Side-chain changes in a minibinder against ADP-ribosylation factor-like protein 8B-A

A tryptophan stands out among the leucines of the N-terminal helix of ADP-ribosylation factor-like protein 8B-A, a small GTPase. This helix and part of the C-terminal helix form the site for a 70-residue, two-helix minibinder. All structures and binding outcomes here are computed, not measured.

Target: MLALINRLLDWFKSLFWKEEMELTLVGLQYSGKTTFVNVIASGQFSEDMIPTVGFNMRKLTKGNVTIKVWDIGGQPRFRSMWERYCRGVNAIVYMVDAADRDKVEASRNELHNLLDKPQLQGIPVLVLGNKRDLPSALDEKQLIETMNLAAIQDREICCYSISCKEKDNIDITLQWLIQHSKSRRS

Starting binder: GIEELRKRIREAEDGLEEAEEVLEKAEKDPGADKDDIKDLKTLIRMAKVFRKMFRERLKEAIEREAAANQ

Structure prediction before any mutation:
Amino acid sequence: MLALINRLLDWFKSLFWKEEMELTLVGLQYSGKTTFVNVIASGQFSEDMIPTVGFNMRKLTKGNVTIKVWDIGGQPRFRSMWERYCRGVNAIVYMVDAADRDKVEASRNELHNLLDKPQLQGIPVLVLGNKRDLPSALDEKQLIETMNLAAIQDREICCYSISCKEKDNIDITLQWLIQHSKSRRS
Amino acid sequence: GIEELRKRIREAEDGLEEAEEVLEKAEKDPGADKDDIKDLKTLIRMAKVFRKMFRERLKEAIEREAAANQ
Repeated sequence: MLALINRLLDWFKSLFWKEEMELTLVGLQYSGKTTFVNVIASGQFSEDMIPTVGFNMRKLTKGNVTIKVWDIGGQPRFRSMWERYCRGVNAIVYMVDAADRDKVEASRNELHNLLDKPQLQGIPVLVLGNKRDLPSALDEKQLIETMNLAAIQDREICCYSISCKEKDNIDITLQWLIQHSKSRRS
Repeated sequence: GIEELRKRIREAEDGLEEAEEVLEKAEKDPGADKDDIKDLKTLIRMAKVFRKMFRERLKEAIEREAAANQ
């Protein structure tokens, strides 16, 4: 049964990389962004460092999917520049360390500030609470409350509790992303 | 294209047939891992969603090709 489950998950991963899609993956440092990419790409992707002033951005490609990865914490100048790199993406994937309550509060503030930028209006957001394998991690309901996601009403927003370490809920994450690809006309 | 969509539909149908058979046997087995049963049910539900999506995309692709070839 476990071998079949893994085979089906690998099939979903293969479908994801065949979609035409551009994503921004953002979150505080150490939220699990790199681990997430390695999990969904099975460690096999092309990476470019994008030269910028004041922050590091990685452009990751595999198949027809581009993922722009960056940290939103730390430098004030970094925060003011990164909305430029979200322009025209299919979705924003926002990573949260759900096992560190102080980081969840900081992540809430950064998320709400991000989504106030007019350049990002209407872009769907997927909030991923990582590290659900840890006993201190907030569950999905707690994340929605603590991140004040109900206040976000000008766009589609979704929240999942995941574990990149144990590959928990990666399948529903991929399903959501595929449903928001450029291949979907609507 | 059309050929790729047919391949994806066939893959979903084959995977669903195997997964539903394994699930039926596992639900009758008191020794089966209940978390694995839950995970398999979720994957089956999702595979059905994608099969429907690919069937809809296939229908649209066939209609576009037919309109272009009038």

Each step mutates the parent, meaning the best binder so far, and is compared with it.

Step 1 is Ala12Pro/Met53Leu/Phe54Leu. The original residues pack against target Trp11, Ile178 and Leu15, respectively. The combination probably impairs predicted binding, and the parent stays. No reliable pose emerges. Proline may disrupt the first helix, although the leucines could also fit less well.

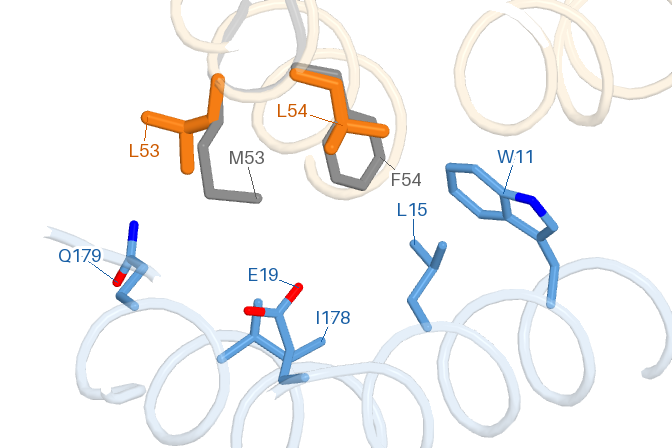
Met53Leu and Phe54Leu, overlaid on the parent's pose near target Trp11, Leu15 and Ile178, with old side chains gray, new ones orange and target residues blue. Dashes in these pictures mark polar contacts in a single prediction; the description keeps to bonds found in a majority of the models.

Step 2, Glu60Asp, shortens a second-helix residue that has no lasting target contact. The binder ends up binding about as well as before in the model, and the mutation is not kept. Aspartate also makes no steady contact, which likely explains the indifference.

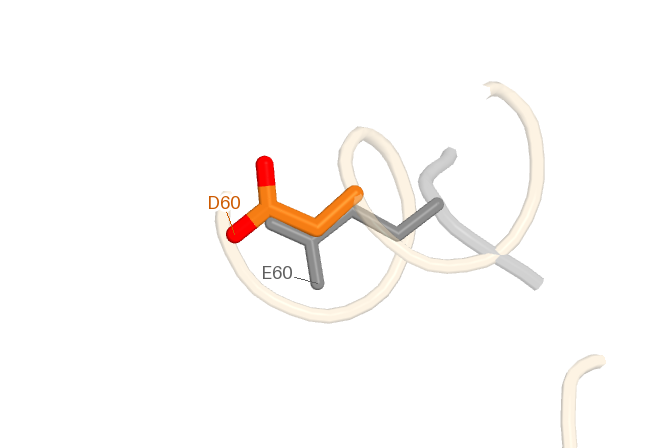
Glu60Asp, with no target residue near enough to draw.

Step 3, Ala26Ile, replaces a first-helix alanine resting against target Met1. Predicted affinity is lower than the parent's, so alanine stays. The variant cannot be placed with confidence; a bulkier, β-branched side chain may not fit here.

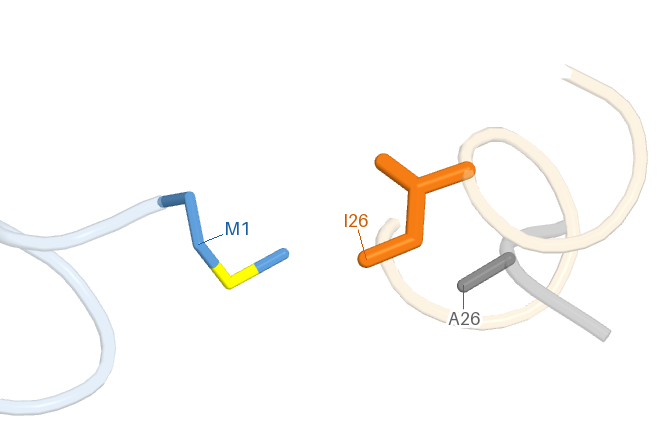
Ala26Ile beside target Met1.

Step 4 is Glu11Val/Ala19Tyr/Arg57Thr. Binder Glu11 packs against and hydrogen-bonds to target Trp11, Ala19 grazes target Leu4 and Leu8, and Arg57 forms a salt bridge with target Glu19. With these in place, the binder is expected to bind far worse, and the set is dropped. The pose is uncertain. Crowding by tyrosine and loss of the salt bridge are both plausible causes.

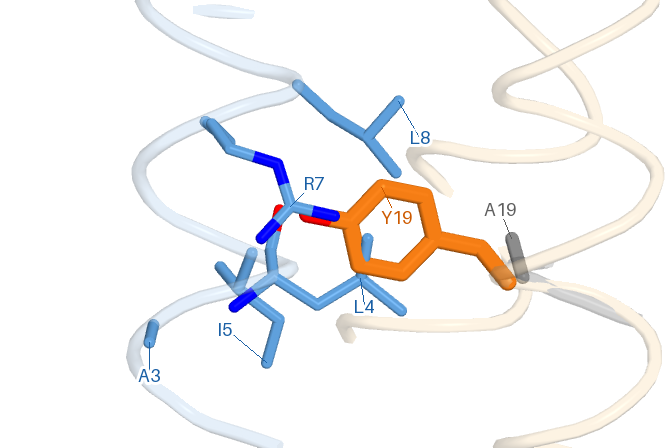
Ala19Tyr, overlaid on the parent's pose near target Leu4, Arg7 and Leu8.

Step 5 is Leu5Tyr/Gly15Tyr/Thr42Arg. Binder Leu5 and Gly15 have no steady target contacts, and Thr42 only brushes target Asp171. Carrying these mutations, the binder forms a far stronger predicted interaction and becomes the parent. Tyr15 lies against target Arg7, Leu8 and Trp11, Arg42 pairs with target Asp171, and binder Met53 gains contact with target Gln179. Tyr5 makes no steady contact. Covering hydrophobic surface with a ring and adding a charge pair could both help, but their shares cannot be separated.

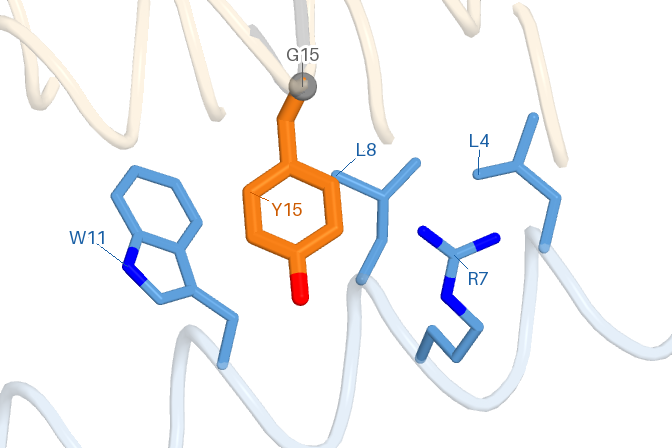
Gly15Tyr among target Leu4, Arg7, Leu8 and Trp11.

Step 6 applies Glu60Asp to this parent, in which Glu60 skims target Arg184. It probably makes no difference to predicted binding and is not kept. Aspartate loses that touch, while binder Arg64 meets target Ser186. Both contacts appear peripheral.

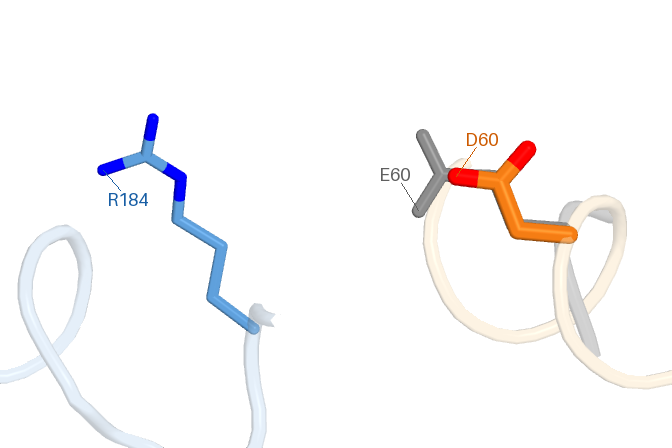
Glu60Asp near target Arg184.

Step 7, Val49Thr, alters a second-helix residue packed against target Gln175. The modelled binder ends up binding about as well as before, and valine stays. Threonine keeps the contact, presumably because it has nearly the same shape and its hydroxyl is tolerated beside a polar partner.

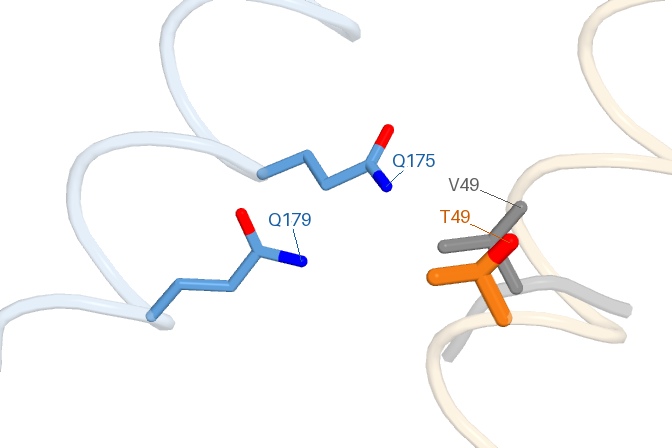
Val49Thr beside target Gln175 and Gln179.

Step 8, Glu4Asp, shortens a first-helix residue that just reaches target Lys18. Predicted affinity is similar, and the parent is unchanged. Aspartate makes no steady contact, suggesting that the glancing one contributes little in this parent.

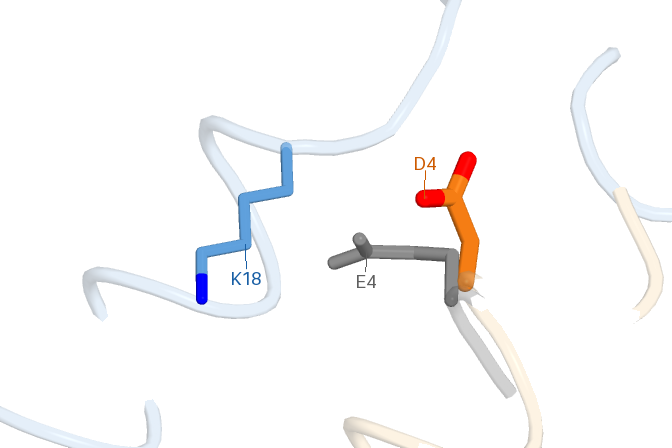
Glu4Asp near target Lys18.

Step 9 is Arg57Leu. The arginine pairs with target Glu19 and hydrogen-bonds to the backbone of target Ile178. With leucine in place, the binder is expected to bind far worse, so arginine stays. Leucine finds no stable partner and the pose shifts. Binder Arg8 and Arg42 lose their salt bridges to target Glu19 and Asp171, and binder Met46 leaves target Ile172. Arg57 seems to fix the binder's position by linking the target's two terminal segments, using polar bonds that leucine cannot make.

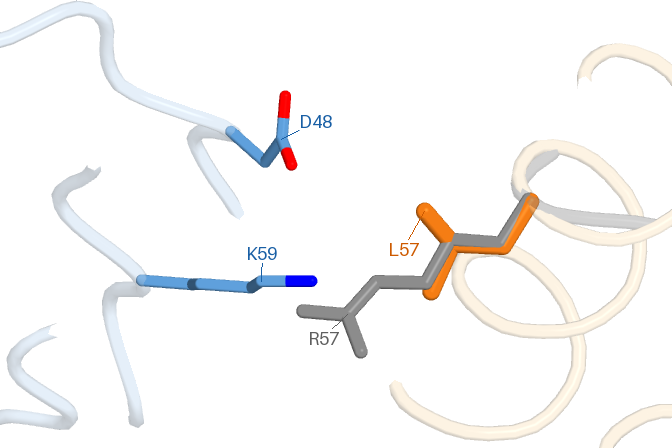
Arg57Leu, with the parent overlaid on the variant's pose, near target Asp48 and Lys59.

Step 10 is Ile37Val/Leu43Met/Arg64His. Binder Ile37 touches target Met1, Leu43 sits against target Ile5, Leu8 and Phe12, and Arg64 grazes target Ser186. The variant forms a far weaker predicted interaction and is discarded. Val37 still touches Met1, Met43 trades Ile5 for target Leu9, and His64 has no steady contact. The Arg8 and Arg42 salt bridges and the Met46 contact with target Ile172 disappear. Repacking around methionine may unsettle the interface, though this mutation is not tested alone.

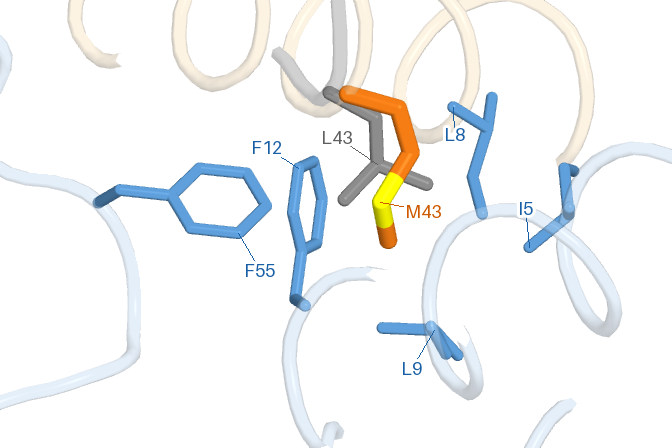
Leu43Met, with the parent overlaid on the variant's pose, among target Ile5, Leu8, Leu9 and Phe12.

Step 11, Ala19Gly, removes a first-helix methyl group that lightly touches target Leu4 and Leu8. It probably improves predicted binding and is carried forward. Gly19 only grazes Leu4, but binder Tyr15 now packs against that leucine, and binder Tyr5 and Arg64 hydrogen-bond to the backbone of target Ser183 and Ser186, respectively. Glycine usually destabilizes helices, yet here the extra room may let the chains settle together. That would also fit the poor result of the variant containing Ala19Tyr.

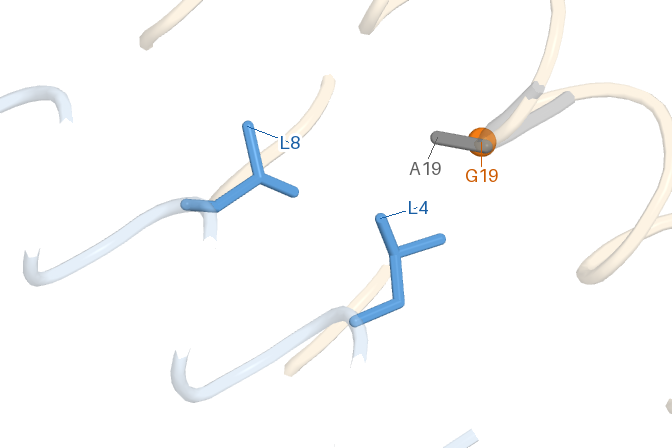
Ala19Gly beside target Leu4 and Leu8.

Step 12, Val22Glu, puts a charge on a residue packed against target Met1 and Leu4. The binder ends up with about the same predicted affinity, and valine is retained. Glutamate keeps both contacts and hydrogen-bonds to the Met1 backbone, while binder Arg64 loses its bond to target Ser186. The gain and loss may offset each other.

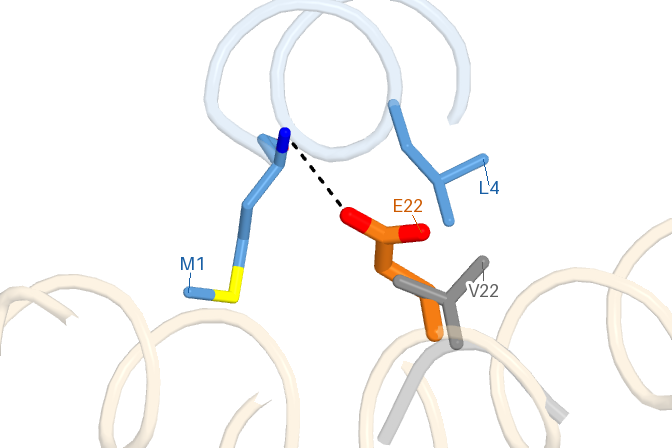
Val22Glu beside target Met1 and Leu4.

Step 13, Glu11Met, replaces the glutamate that packs against and hydrogen-bonds to target Trp11. Predicted affinity is higher, and the variant becomes the parent. Methionine keeps the packing without the hydrogen bond, and binder Glu4 gains a salt bridge to target Lys18. A long, flexible, nonpolar chain likely suits the indole ring and costs less to bury than a carboxylate. Valine, tried only with other mutations in step 4, lacks that reach.

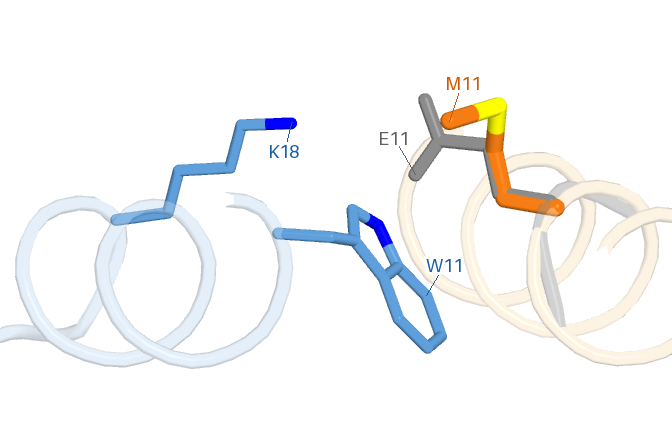
Glu11Met near target Trp11 and Lys18.

Step 14 is Glu4Arg/Asp36Leu/Leu43Val. Binder Glu4 pairs with target Lys18, Asp36 lies against target Met1 and Ile5, and Leu43 touches target Ile5, Leu8, Phe12 and Asp171. With these in place, the binder is expected to bind worse, and the parent stays. Arg4 hydrogen-bonds to target Ser186 instead, Leu36 exchanges Ile5 for target Leu2, and Val43 exchanges Asp171 for target Leu9. Binder Tyr15 leaves target Leu4. The lost charge pair and altered packing may both contribute.

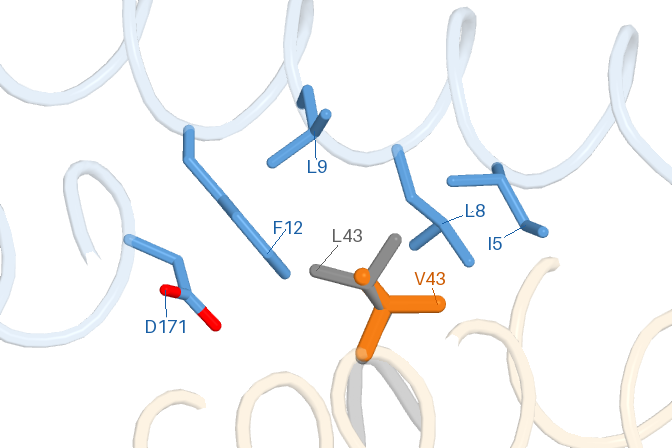
Leu43Val among target Ile5, Leu8, Leu9, Phe12 and Asp171.

Step 15 is Arg8Glu/Tyr15Leu/Glu18Asp. Binder Arg8 touches target Leu15 and pairs with target Glu19, Tyr15 covers target Leu4, Arg7, Leu8 and Trp11, and binder Glu18 touches Leu4 and pairs with Arg7. The variant forms a far weaker predicted interaction and is dropped. Glu8 still touches target Leu15, but now pairs with target Lys18 and hydrogen-bonds to Trp11. The new leucine and aspartate both lose Leu4 and keep their other contacts. Binder Phe50 gains Trp11, while binder Glu4 loses Lys18 and Met53 loses target Gln179. Reduced cover over Leu4 and an acid placed near Glu19 probably outweigh the new contacts.

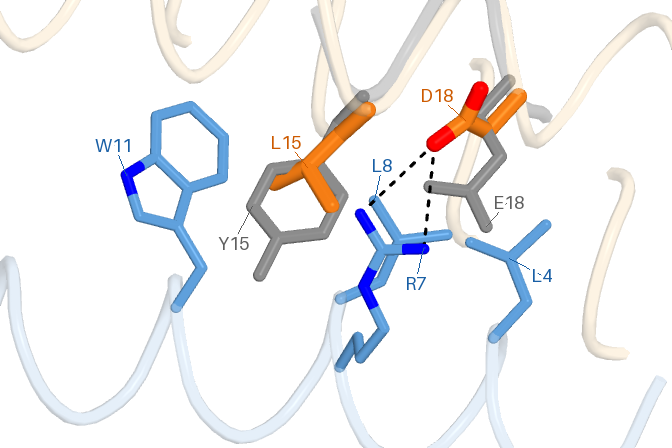
Tyr15Leu and Glu18Asp beside target Leu4, Arg7, Leu8 and Trp11.

Step 16 is Asp33Ser/Asp36Tyr/Ala47Leu. Asp33, in the binder's loop, brushes target Met1, Asp36 contacts target Met1 and Ile5, and Ala47 rests on target Phe12. The set probably impairs predicted binding and is not kept. Ser33 has no steady contact, Tyr36 retains only Ile5, and Leu47 touches target Leu8 and Trp11 instead. Binder Arg42 and the Met46 backbone gain hydrogen bonds to target Asn169 and Gln175, respectively, but binder Tyr15 leaves target Arg7, and Val22 and Ala26 leave Met1. The larger side chains may push the target's N-terminal helix out of place.

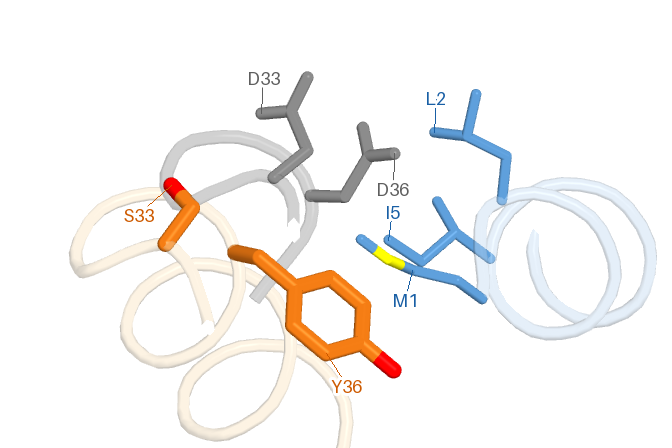
Asp36Tyr and Asp33Ser near target Met1, Leu2 and Ile5.

Step 17 is Glu4Asp/Ala32Asp/Arg42Met. Binder Glu4 and Arg42 pair with target Lys18 and Asp171, respectively, and Ala32 in the loop skims target Met1. The modelled binder ends up binding far worse, and the parent stays. Neither aspartate makes steady contact, and Met42 only grazes Asp171. Binder Ala26 loses Met1, and Leu43 loses Asp171. The broken salt bridges are a likely cause. Glu4Asp is neutral in step 8, but that parent has no Lys18 bridge to lose.

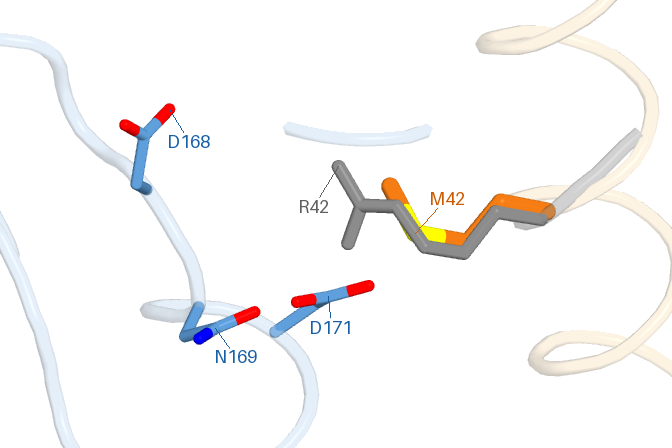
Arg42Met near target Asp168, Asn169 and Asp171.

The best design comes from step 13 and carries Leu5Tyr/Glu11Met/Gly15Tyr/Ala19Gly/Thr42Arg. It has a confidently modelled interface and is predicted to bind far better than the starting binder.

Final binder: GIEEYRKRIRMAEDYLEEGEEVLEKAEKDPGADKDDIKDLKRLIRMAKVFRKMFRERLKEAIEREAAANQ

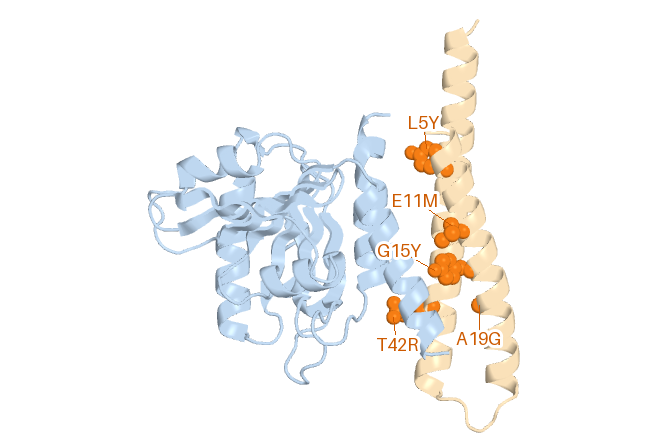
The final complex, with the target pale blue, the binder pale orange and side chains that differ from the start as orange spheres.

The predictions favor a close hydrophobic fit along the target's N-terminal helix. On the binder's first helix, this means a flexible nonpolar Met11 against target Trp11, an aromatic Tyr15 spanning target Leu4 to Trp11, and small residues at positions 12, 19 and 26. On the second, Leu43, Met46, Ala47, Phe50, Met53 and Phe54 cover target Ile5, Leu8, Phe12, Leu15 and the adjoining C-terminal helix.

Around this core, the models favor long, complementary charges: binder Arg57 and Arg8 for target Glu19, Arg42 for target Asp171, and Glu4 and Glu18 for target Lys18 and Arg7, respectively. Binder positions 22, 49 and 60 tolerate the polar replacements tried. The clearest things to avoid are a nonpolar replacement for Arg57 and added bulk at position 26. On the weaker evidence of combined mutations, the predictions also disfavor proline at 12, larger residues at 19, 36 and 47, replacing Tyr15 or Leu43, and breaking the other charge pairs.